# Fitting a nanobody to a hydrogenase formation chaperone

How does one binder cover a surface where oily side chains lie beside acids and amides? Burying hydrocarbon is favorable, but a polar group stripped of water needs a new partner. A bacterial HypC/HybG/HupF family hydrogenase formation chaperone poses this problem for a 114-residue nanobody. All structures and binding effects here are computed, and none has been measured.

Target sequence: MCLGIPMQVLDVDGFVARCEARGIQRDVSLFLLQDEALTPGDFVMVHVGYAIQKMSEQEARSAWELYDEMLGQLEGGSVDA

Starting nanobody: DVQLQESGGGLVQAGGSLRLSCAASGSIHPILIRGWWRQAPGKEREFVARIDYLLRPSLADSVKGRFTISIDSAENTLALQMNRLKPEDTAVYYCFAFNTRIYWGQGTQVTVSS

Modelled complex:
């Protein structure tokens, strides 16, 4: 179950990170992960503007693959068609 | 809205133990992250421990090996077991919860005397 969007950290300034996914950049609050040593290149799960989990690149890729698979099923038809 | 009520704080000698509890009520949405922060006199509030939405605990380096965080699902309470307490653990401990916003309890005082 996907609770948010995996994003890559581009820069960290205090409790805020500039993050990117699929060409979209946003400022993301790090309040919930202040104990983590986040640096540019790290990945985070973002929910309603907060980073809620530090992720590996593989975890982020797997989450996006699941997200894309779900979208492909919606575009390729439903079980009731 | 979520309401959080802490309990279990008090005075203890160094080397002793305390168990904090935090009861949550009033939530319409699933709580995704629960945890504890603390604030010592003259310092900023700092992270202590959390349990994420995958039920994985994370603890600050300063408390690893001494503190354990857990959830009692039957009573919907968050607990912090604090062992081998040190004077530097003296602080007000705040329960927090996150769903679409962050909620804080009123805090409970923990004082560790030498």
């Amino acid at each position: 179950m996907c609770l948010g969007i995996p994003m890559q950290v581009l820069d960290v300034d205090g409790f805020v990170a500039r993050c990117e996914a699929r060409g979209i950049q946003r400022d993301v609050s790090l309040f919930l992960l202040q104990d983590e040593a986040l640096t540019p290149g790290d990945f985070v799960m973002v929910h309603v503007g907060y980073a809620i989990q530090k992720m590996s690149e593989q975890e982020a890729r797997s989450a996006w693959e699941l997200y894309d698979e779900m979208l492909g099923q919606l575009e390729g038809g439903s079980v009731d068609a | 809205d979520v309401q959080l009520q802490e309990s279990g704080g008090g005075l203890v000698q160094a080397g002793g133990s305390l168990r904090l509890s935090c009861a949550a009520s009033g939530s319409i949405h699933p709580i995704l992250i629960r945890g504890w922060w603390r604030q010592a006199p003259g310092k900023e509030r700092e992270f202590v421990a959390r349990i994420d939405y995958l039920l994985r605990p994370s603890l600050a380096d300063s408390v690893k090996g001494r503190f354990t965080i857990s959830i009692d699902s039957a009573e919907n309470t968050l607990a912090l077991q604090m062992n081998r307490l040190k004077p530097e653990d003296t602080a007000v401990y705040y329960c927090f919860a996150f769903n679409t916003r962050i909620y804080w309890g009123q805090g409970t005082q923990v004082t560790v005397s030498s």

Numbering is sequential along each chain and follows no antibody scheme. Every mutation is in the binder, and each mutant is made from and compared with the current lead. That is initially the starting nanobody, whose position on the target is uncertain.

## p.Phe96Leu

What happens when a CDR3 ring becomes a branched aliphatic side chain?

Result: The mutation is predicted to boost binding, and this mutant becomes the current lead. With Phe96 there is no reliable pose, whereas Leu96 rests against target Leu32. The smaller side chain probably fits better while remaining hydrophobic.

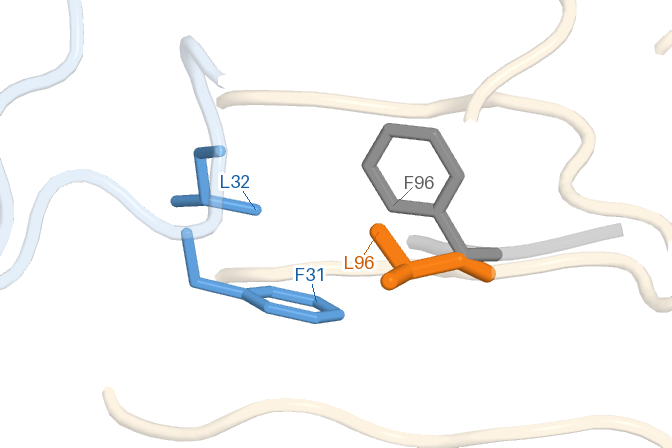
Position 96 in p.Phe96Leu near target Phe31 and Leu32, with the old side chain gray, the new one orange and target residues blue. Dashes in these pictures mark polar contacts in a single prediction; the description keeps to bonds found in a majority of the models.

## p.Tyr53Phe/p.Leu96Ser

Suppose CDR2 loses a hydroxyl and CDR3 gains one?

Result: The predicted effect is strongly negative, and the pose becomes uncertain. In the current lead, Tyr53 lies against target Leu3 and Ile52 and hydrogen-bonds to target Gln53. Phenylalanine cannot make that bond, and serine offers little to cover target Leu32. Either change could be responsible.

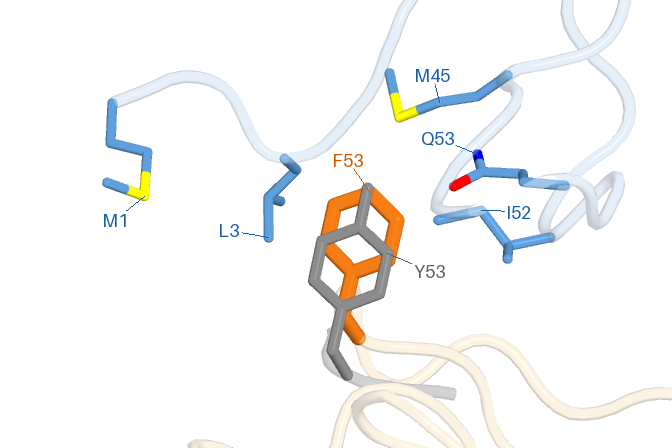
The p.Tyr53Phe mutation beside target Leu3, Ile52 and Gln53.

## p.Arg50Tyr

Can tyrosine stand in for a CDR2 arginine?

Result: This exchange is predicted to diminish binding sharply, leaving no dependable pose. Arg50 forms salt bridges with target Asp35 and Glu36, touches target Leu33 and hydrogen-bonds to the backbone of target Leu32. A neutral, rigid ring presumably cannot satisfy this acidic loop.

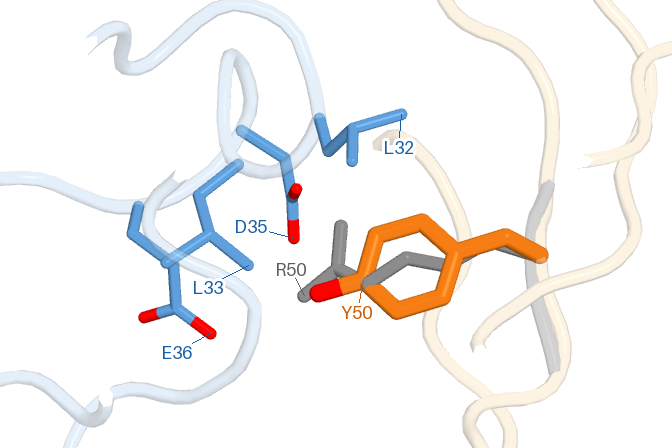
The p.Arg50Tyr mutant laid onto the earlier pose, near target Leu32, Leu33, Asp35 and Glu36.

## p.Tyr53Pro/p.Arg56Tyr

What if CDR2 takes a proline at 53 and a tyrosine at 56?

Result: Predicted binding diminishes greatly, and the binder has no clear placement. Tyr53 and Arg56 both hydrogen-bond to target Gln53 in the current lead. Proline removes the aromatic ring and constrains the backbone, while tyrosine replaces a flexible cation; their effects cannot be separated.

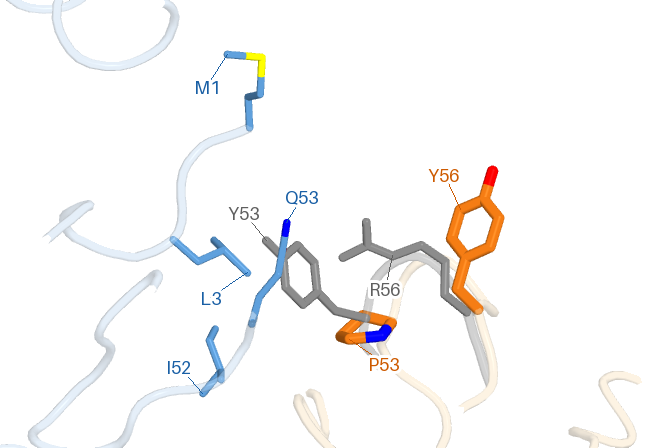
The p.Tyr53Pro/p.Arg56Tyr mutant laid onto the earlier pose, near target Leu3, Ile52 and Gln53.

## p.Ile28Thr/p.Asp52Asn

What comes of a more polar CDR1 residue and one less CDR2 charge?

Result: The predicted effect is positive, and both mutations enter the current lead. Neither position touches the target consistently before or after, and binder Phe98 loses contact with target Val48. The contacts do not explain the gain, though removing a negative charge may suit an acidic target.

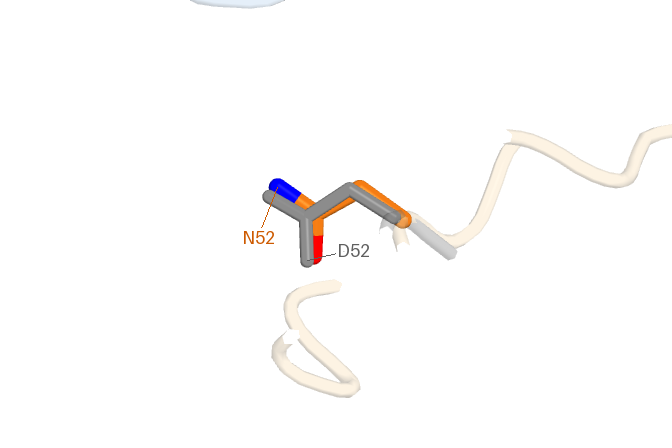
The p.Asp52Asn mutation, with no target residue near enough to draw.

## p.Tyr53Lys/p.Leu96Phe

How does lysine at 53 fare alongside the original ring at 96?

Result: The pair is predicted to diminish binding severely, with no trustworthy pose. Lysine puts a charge where Tyr53 meets the hydrophobic target Leu3. Phe96, however, undoes the earlier gain at target Leu32 and might account for the loss alone.

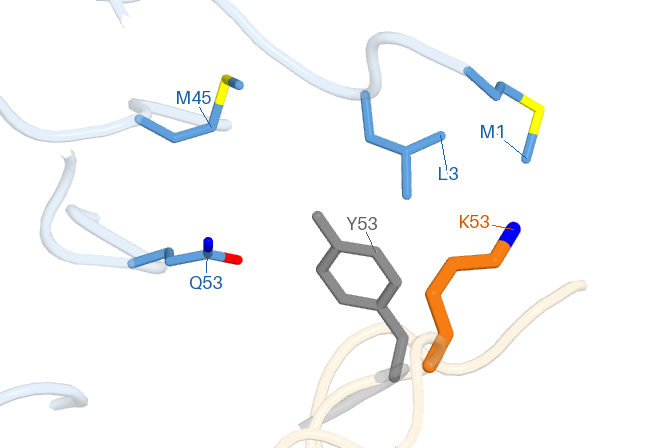
The p.Tyr53Lys mutation near target Met1, Leu3, Met45 and Gln53.

## p.Tyr53Phe/p.Ser58Val

What if two CDR2 positions give up their hydroxyls?

Result: The predicted effect is negative. Phe53 keeps the contact with target Leu3, but Val58 only grazes the acidic loop, losing Ser58's hydrogen bond to target Asp35. Binder Arg50 trades its salt bridge with that aspartate for a bond to the target Gln34 backbone. Binder Asp61 gains a backbone bond to Asp35 but brings like charges together, and binder Asn99 loses its bond to target His47. This rearrangement may explain the cost.

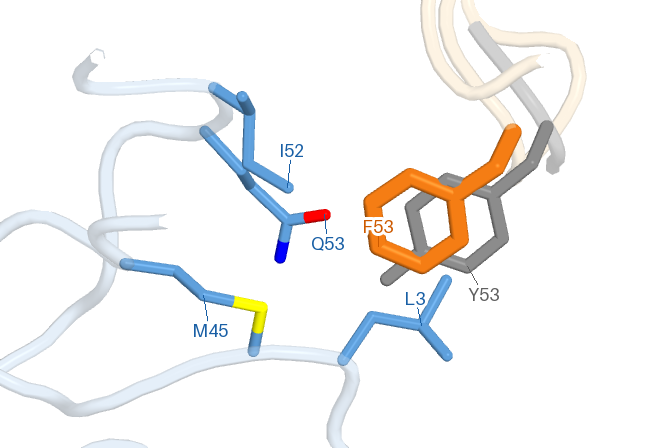
The p.Tyr53Phe mutation among target Leu3, Met45, Ile52 and Gln53.

## p.Leu32Phe/p.Leu96Asp

Consider two binder leucines: what if one becomes aromatic and the other acidic?

Result: A large negative effect is predicted, and no convincing pose remains. In the current lead, CDR1 Leu32 leans on target His47, and Leu96 on the target's own Leu32. Burying a carboxylate against hydrocarbon is probably costly, although the new ring may also crowd the interface.

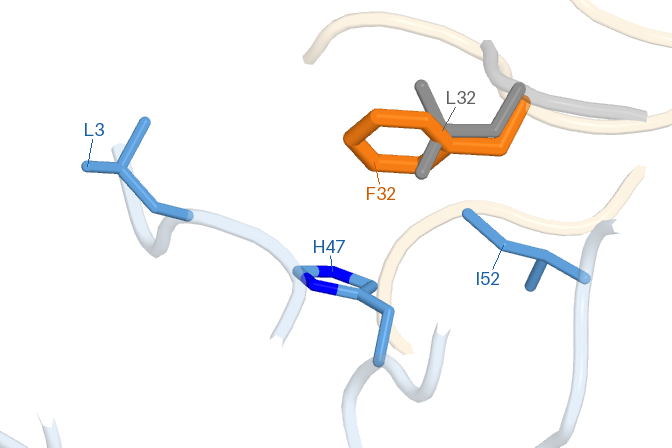
The p.Leu32Phe mutation near target Leu3, His47 and Ile52.

## p.Tyr53Leu/p.Leu96Phe

What if the aromatic ring and the leucine trade places?

Result: The swap is predicted to diminish binding markedly. Both sites stay hydrophobic, yet the contacts with target Leu3 and Leu32 give way to an uncertain pose. Shape seems to matter, but with Phe96 present again, Leu53 cannot be judged separately.

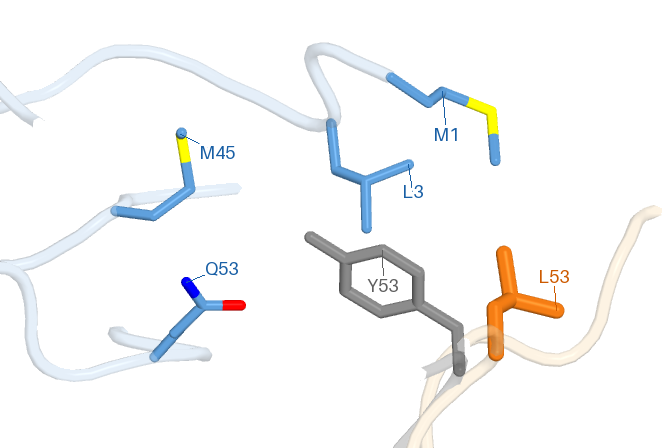
The p.Tyr53Leu mutation near target Met1, Leu3, Met45 and Gln53.

## p.Ser58Gly/p.Asn99Asp

What follows from removing a CDR2 side chain and adding a CDR3 acid?

Result: Together they are predicted to boost binding, and both join the current lead. Gly58 merely brushes target Asp35, where serine made a hydrogen bond. Asp99 keeps the bond to target His47, which uses the binder's backbone. Binder Arg50 loses its contacts with target Leu32 and Leu33, so the contacts leave the improvement unexplained.

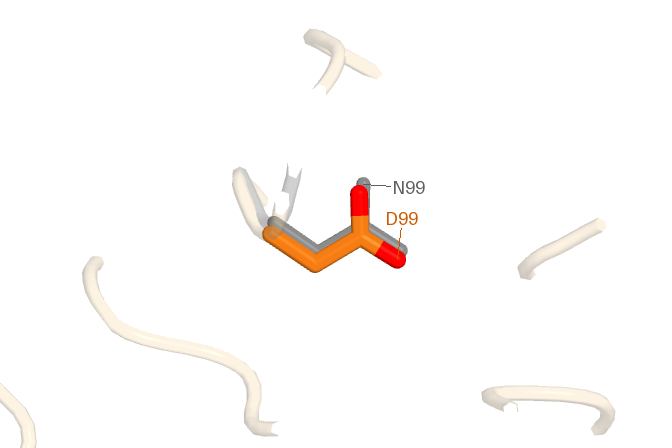
The p.Asn99Asp mutation, with no target residue within drawing range.

## p.Ile33Val/p.Arg56Lys

Do two conservative changes, in CDR1 and CDR2, make a difference?

Result: The predicted effect is positive, and this mutant becomes the current lead. Val33 covers target Leu32 and Ile52 as isoleucine did, and Lys56, like arginine, only skims target Gln53 and Glu59. The gains appear nearby: binder Asn52 hydrogen-bonds to the target Ile52 backbone, binder Tyr53 meets target Ile52, and binder Leu54 meets target Gln53. One or both trims may let CDR2 settle closer.

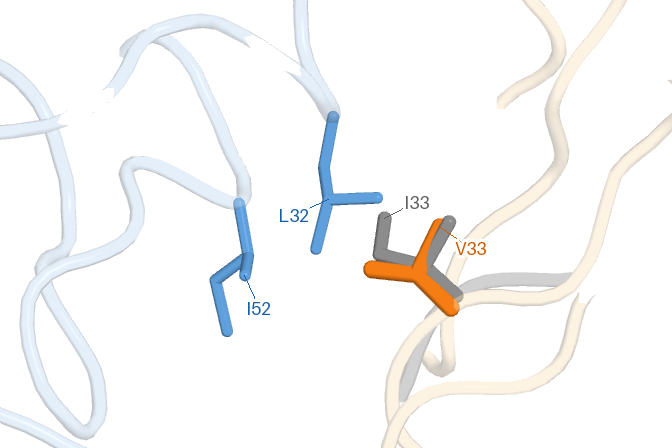
The p.Ile33Val mutation beside target Leu32 and Ile52.

## p.Gly58Ser/p.Leu59Pro

What happens when serine returns to CDR2 with a proline beside it?

Result: Binding is predicted to diminish greatly. Position 58 still grazes target Asp35, while position 59 loses its faint contact there. Binder Tyr53 gains a hydrogen bond to target Gln53, but binder Asn52 loses its bonds to target Ile52 and Gln53, and framework Trp37 leaves target Leu32. Earlier leads carried Ser58, so backbone distortion by proline is the likelier, though unproven, cause.

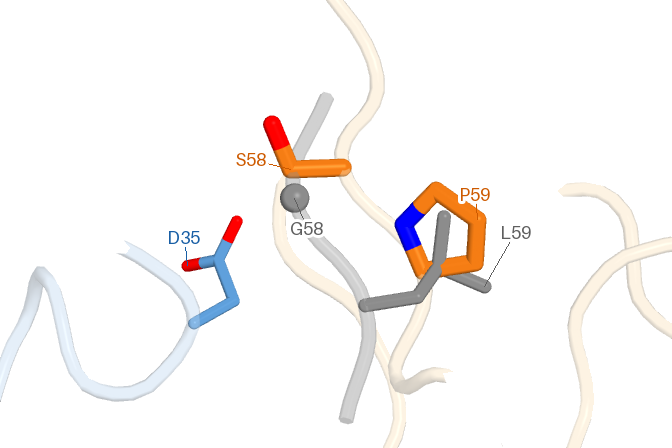
The p.Gly58Ser/p.Leu59Pro mutations near target Asp35.

## p.Arg50Ile

Can a branched hydrocarbon serve at position 50?

Result: The predicted effect is negative. Ile50 touches target Asp35 but cannot replace the salt bridges to it and to target Glu36, and binder Trp37 loses target Leu32. Tyrosine and isoleucine have each been tried alone here, and both outcomes suggest that the positive charge matters.

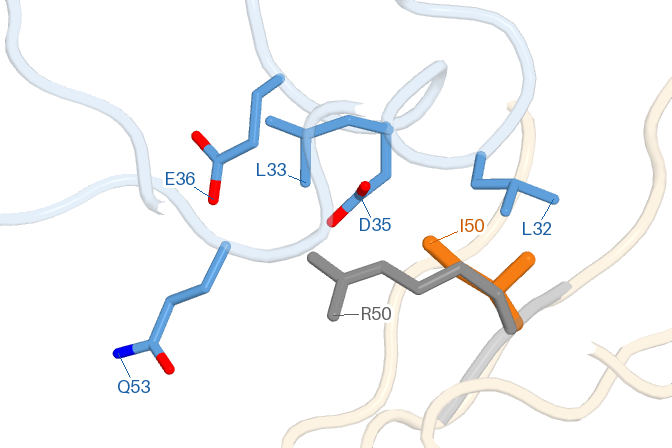
The p.Arg50Ile mutation near target Leu33, Asp35 and Glu36.

## p.Lys56Glu/p.Gly58Phe

How does CDR2 respond to a charge reversal and an added ring?

Result: These mutations are predicted to diminish binding. Glu56 loses lysine's light contacts, perhaps repelled by target Glu59. Phe58 and binder Tyr53 now press on target Gln53, and binder Ile102 reaches target Leu32. Meanwhile binder Trp37 and Leu54 lose contacts, and binder Asn52 loses its bond to the target backbone. The new packing apparently does not compensate.

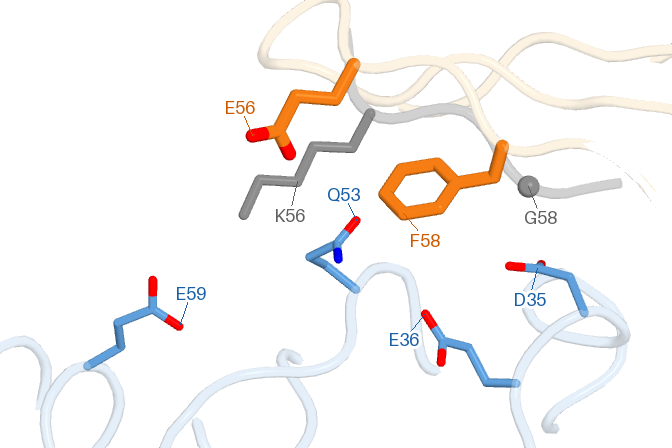
The p.Lys56Glu/p.Gly58Phe mutations near target Asp35, Glu36, Gln53 and Glu59.

## p.Val33Trp/p.Phe98Trp

What do two tryptophans do at the hydrophobic center?

Result: The predicted effect is heavily negative, and the pose becomes unreliable. Val33 and CDR3 Phe98 already share target Leu32 and Ile52, with Phe98 also touching target His47 and Tyr50. One or both indoles probably overfill the space.

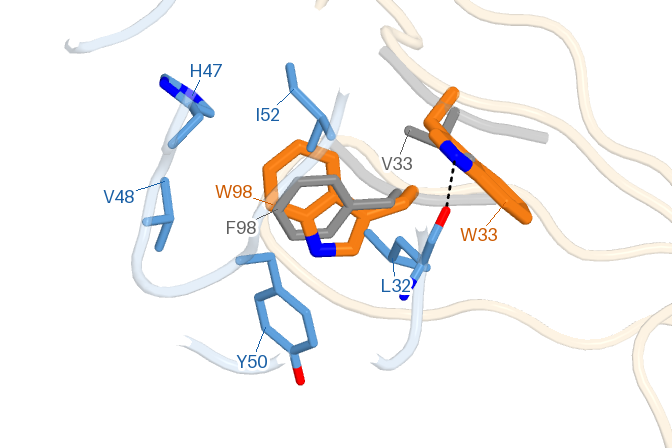
The p.Val33Trp/p.Phe98Trp mutations near target Leu32, His47, Tyr50 and Ile52.

## p.Lys56Asn

What changes with a neutral amide at position 56?

Result: Predicted binding is essentially unchanged, and the current lead stays. Asn56 hydrogen-bonds to target Gln53, which lysine only skims. At the rim of an interface, such a bond may simply replace one with water.

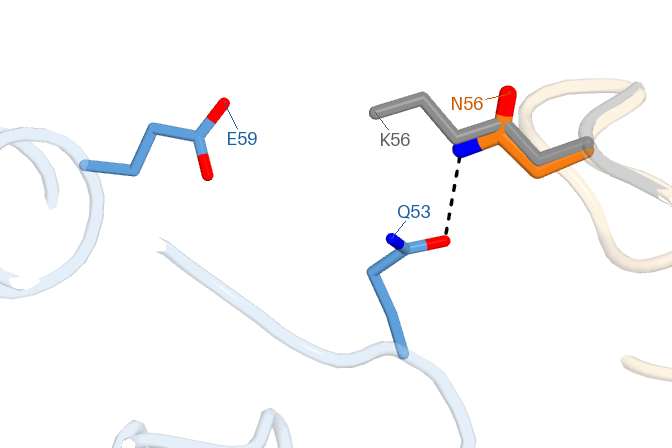
The p.Lys56Asn mutation near target Gln53 and Glu59.

## What this target wants from a binder

The best design carries p.Ile28Thr/p.Ile33Val/p.Asp52Asn/p.Arg56Lys/p.Ser58Gly/p.Phe96Leu/p.Asn99Asp. It has a confidently modelled interface and is predicted to bind far better than the starting nanobody.

Final sequence: DVQLQESGGGLVQAGGSLRLSCAASGSTHPILVRGWWRQAPGKEREFVARINYLLKPGLADSVKGRFTISIDSAENTLALQMNRLKPEDTAVYYCLAFDTRIYWGQGTQVTVSS

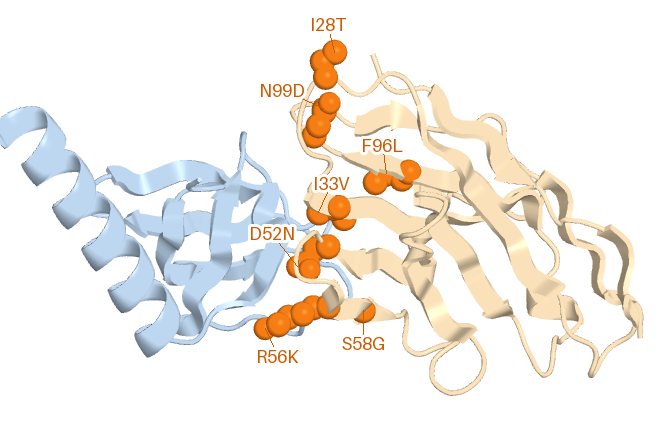
The final complex, with the target pale blue, the binder pale orange and side chains that differ from the start as orange spheres.

The predictions favor a closely fitted hydrophobic center. Binder Leu96, Val33, Phe98 and Trp37 surround target Leu32, while binder Leu32 and Tyr53 cover target Leu3 and Ile52. Binder Trp37, Ile102 and Trp104 meet target Phe31, though these positions are untested. Leucine at 96 is the only gain traced to a single mutation. An aromatic ring at 53 looks suitable, but that position never changes alone.

Around this center, the predictions favor Arg50 facing target Asp35 and Glu36, Asn52 bonding to target Gln53 and the Ile52 backbone, and the backbone of binder residue 99 bonding to target His47. Position 56 accepts lysine or asparagine, and a small residue seems to suit 58.

They disfavor phenylalanine at 96 and loss of the charge at 50. Less certainly, because these mutations come in pairs, they argue against polar residues at 96, bulkier side chains at 32, 33 and 98, an acid at 56, and proline at 53 or 59.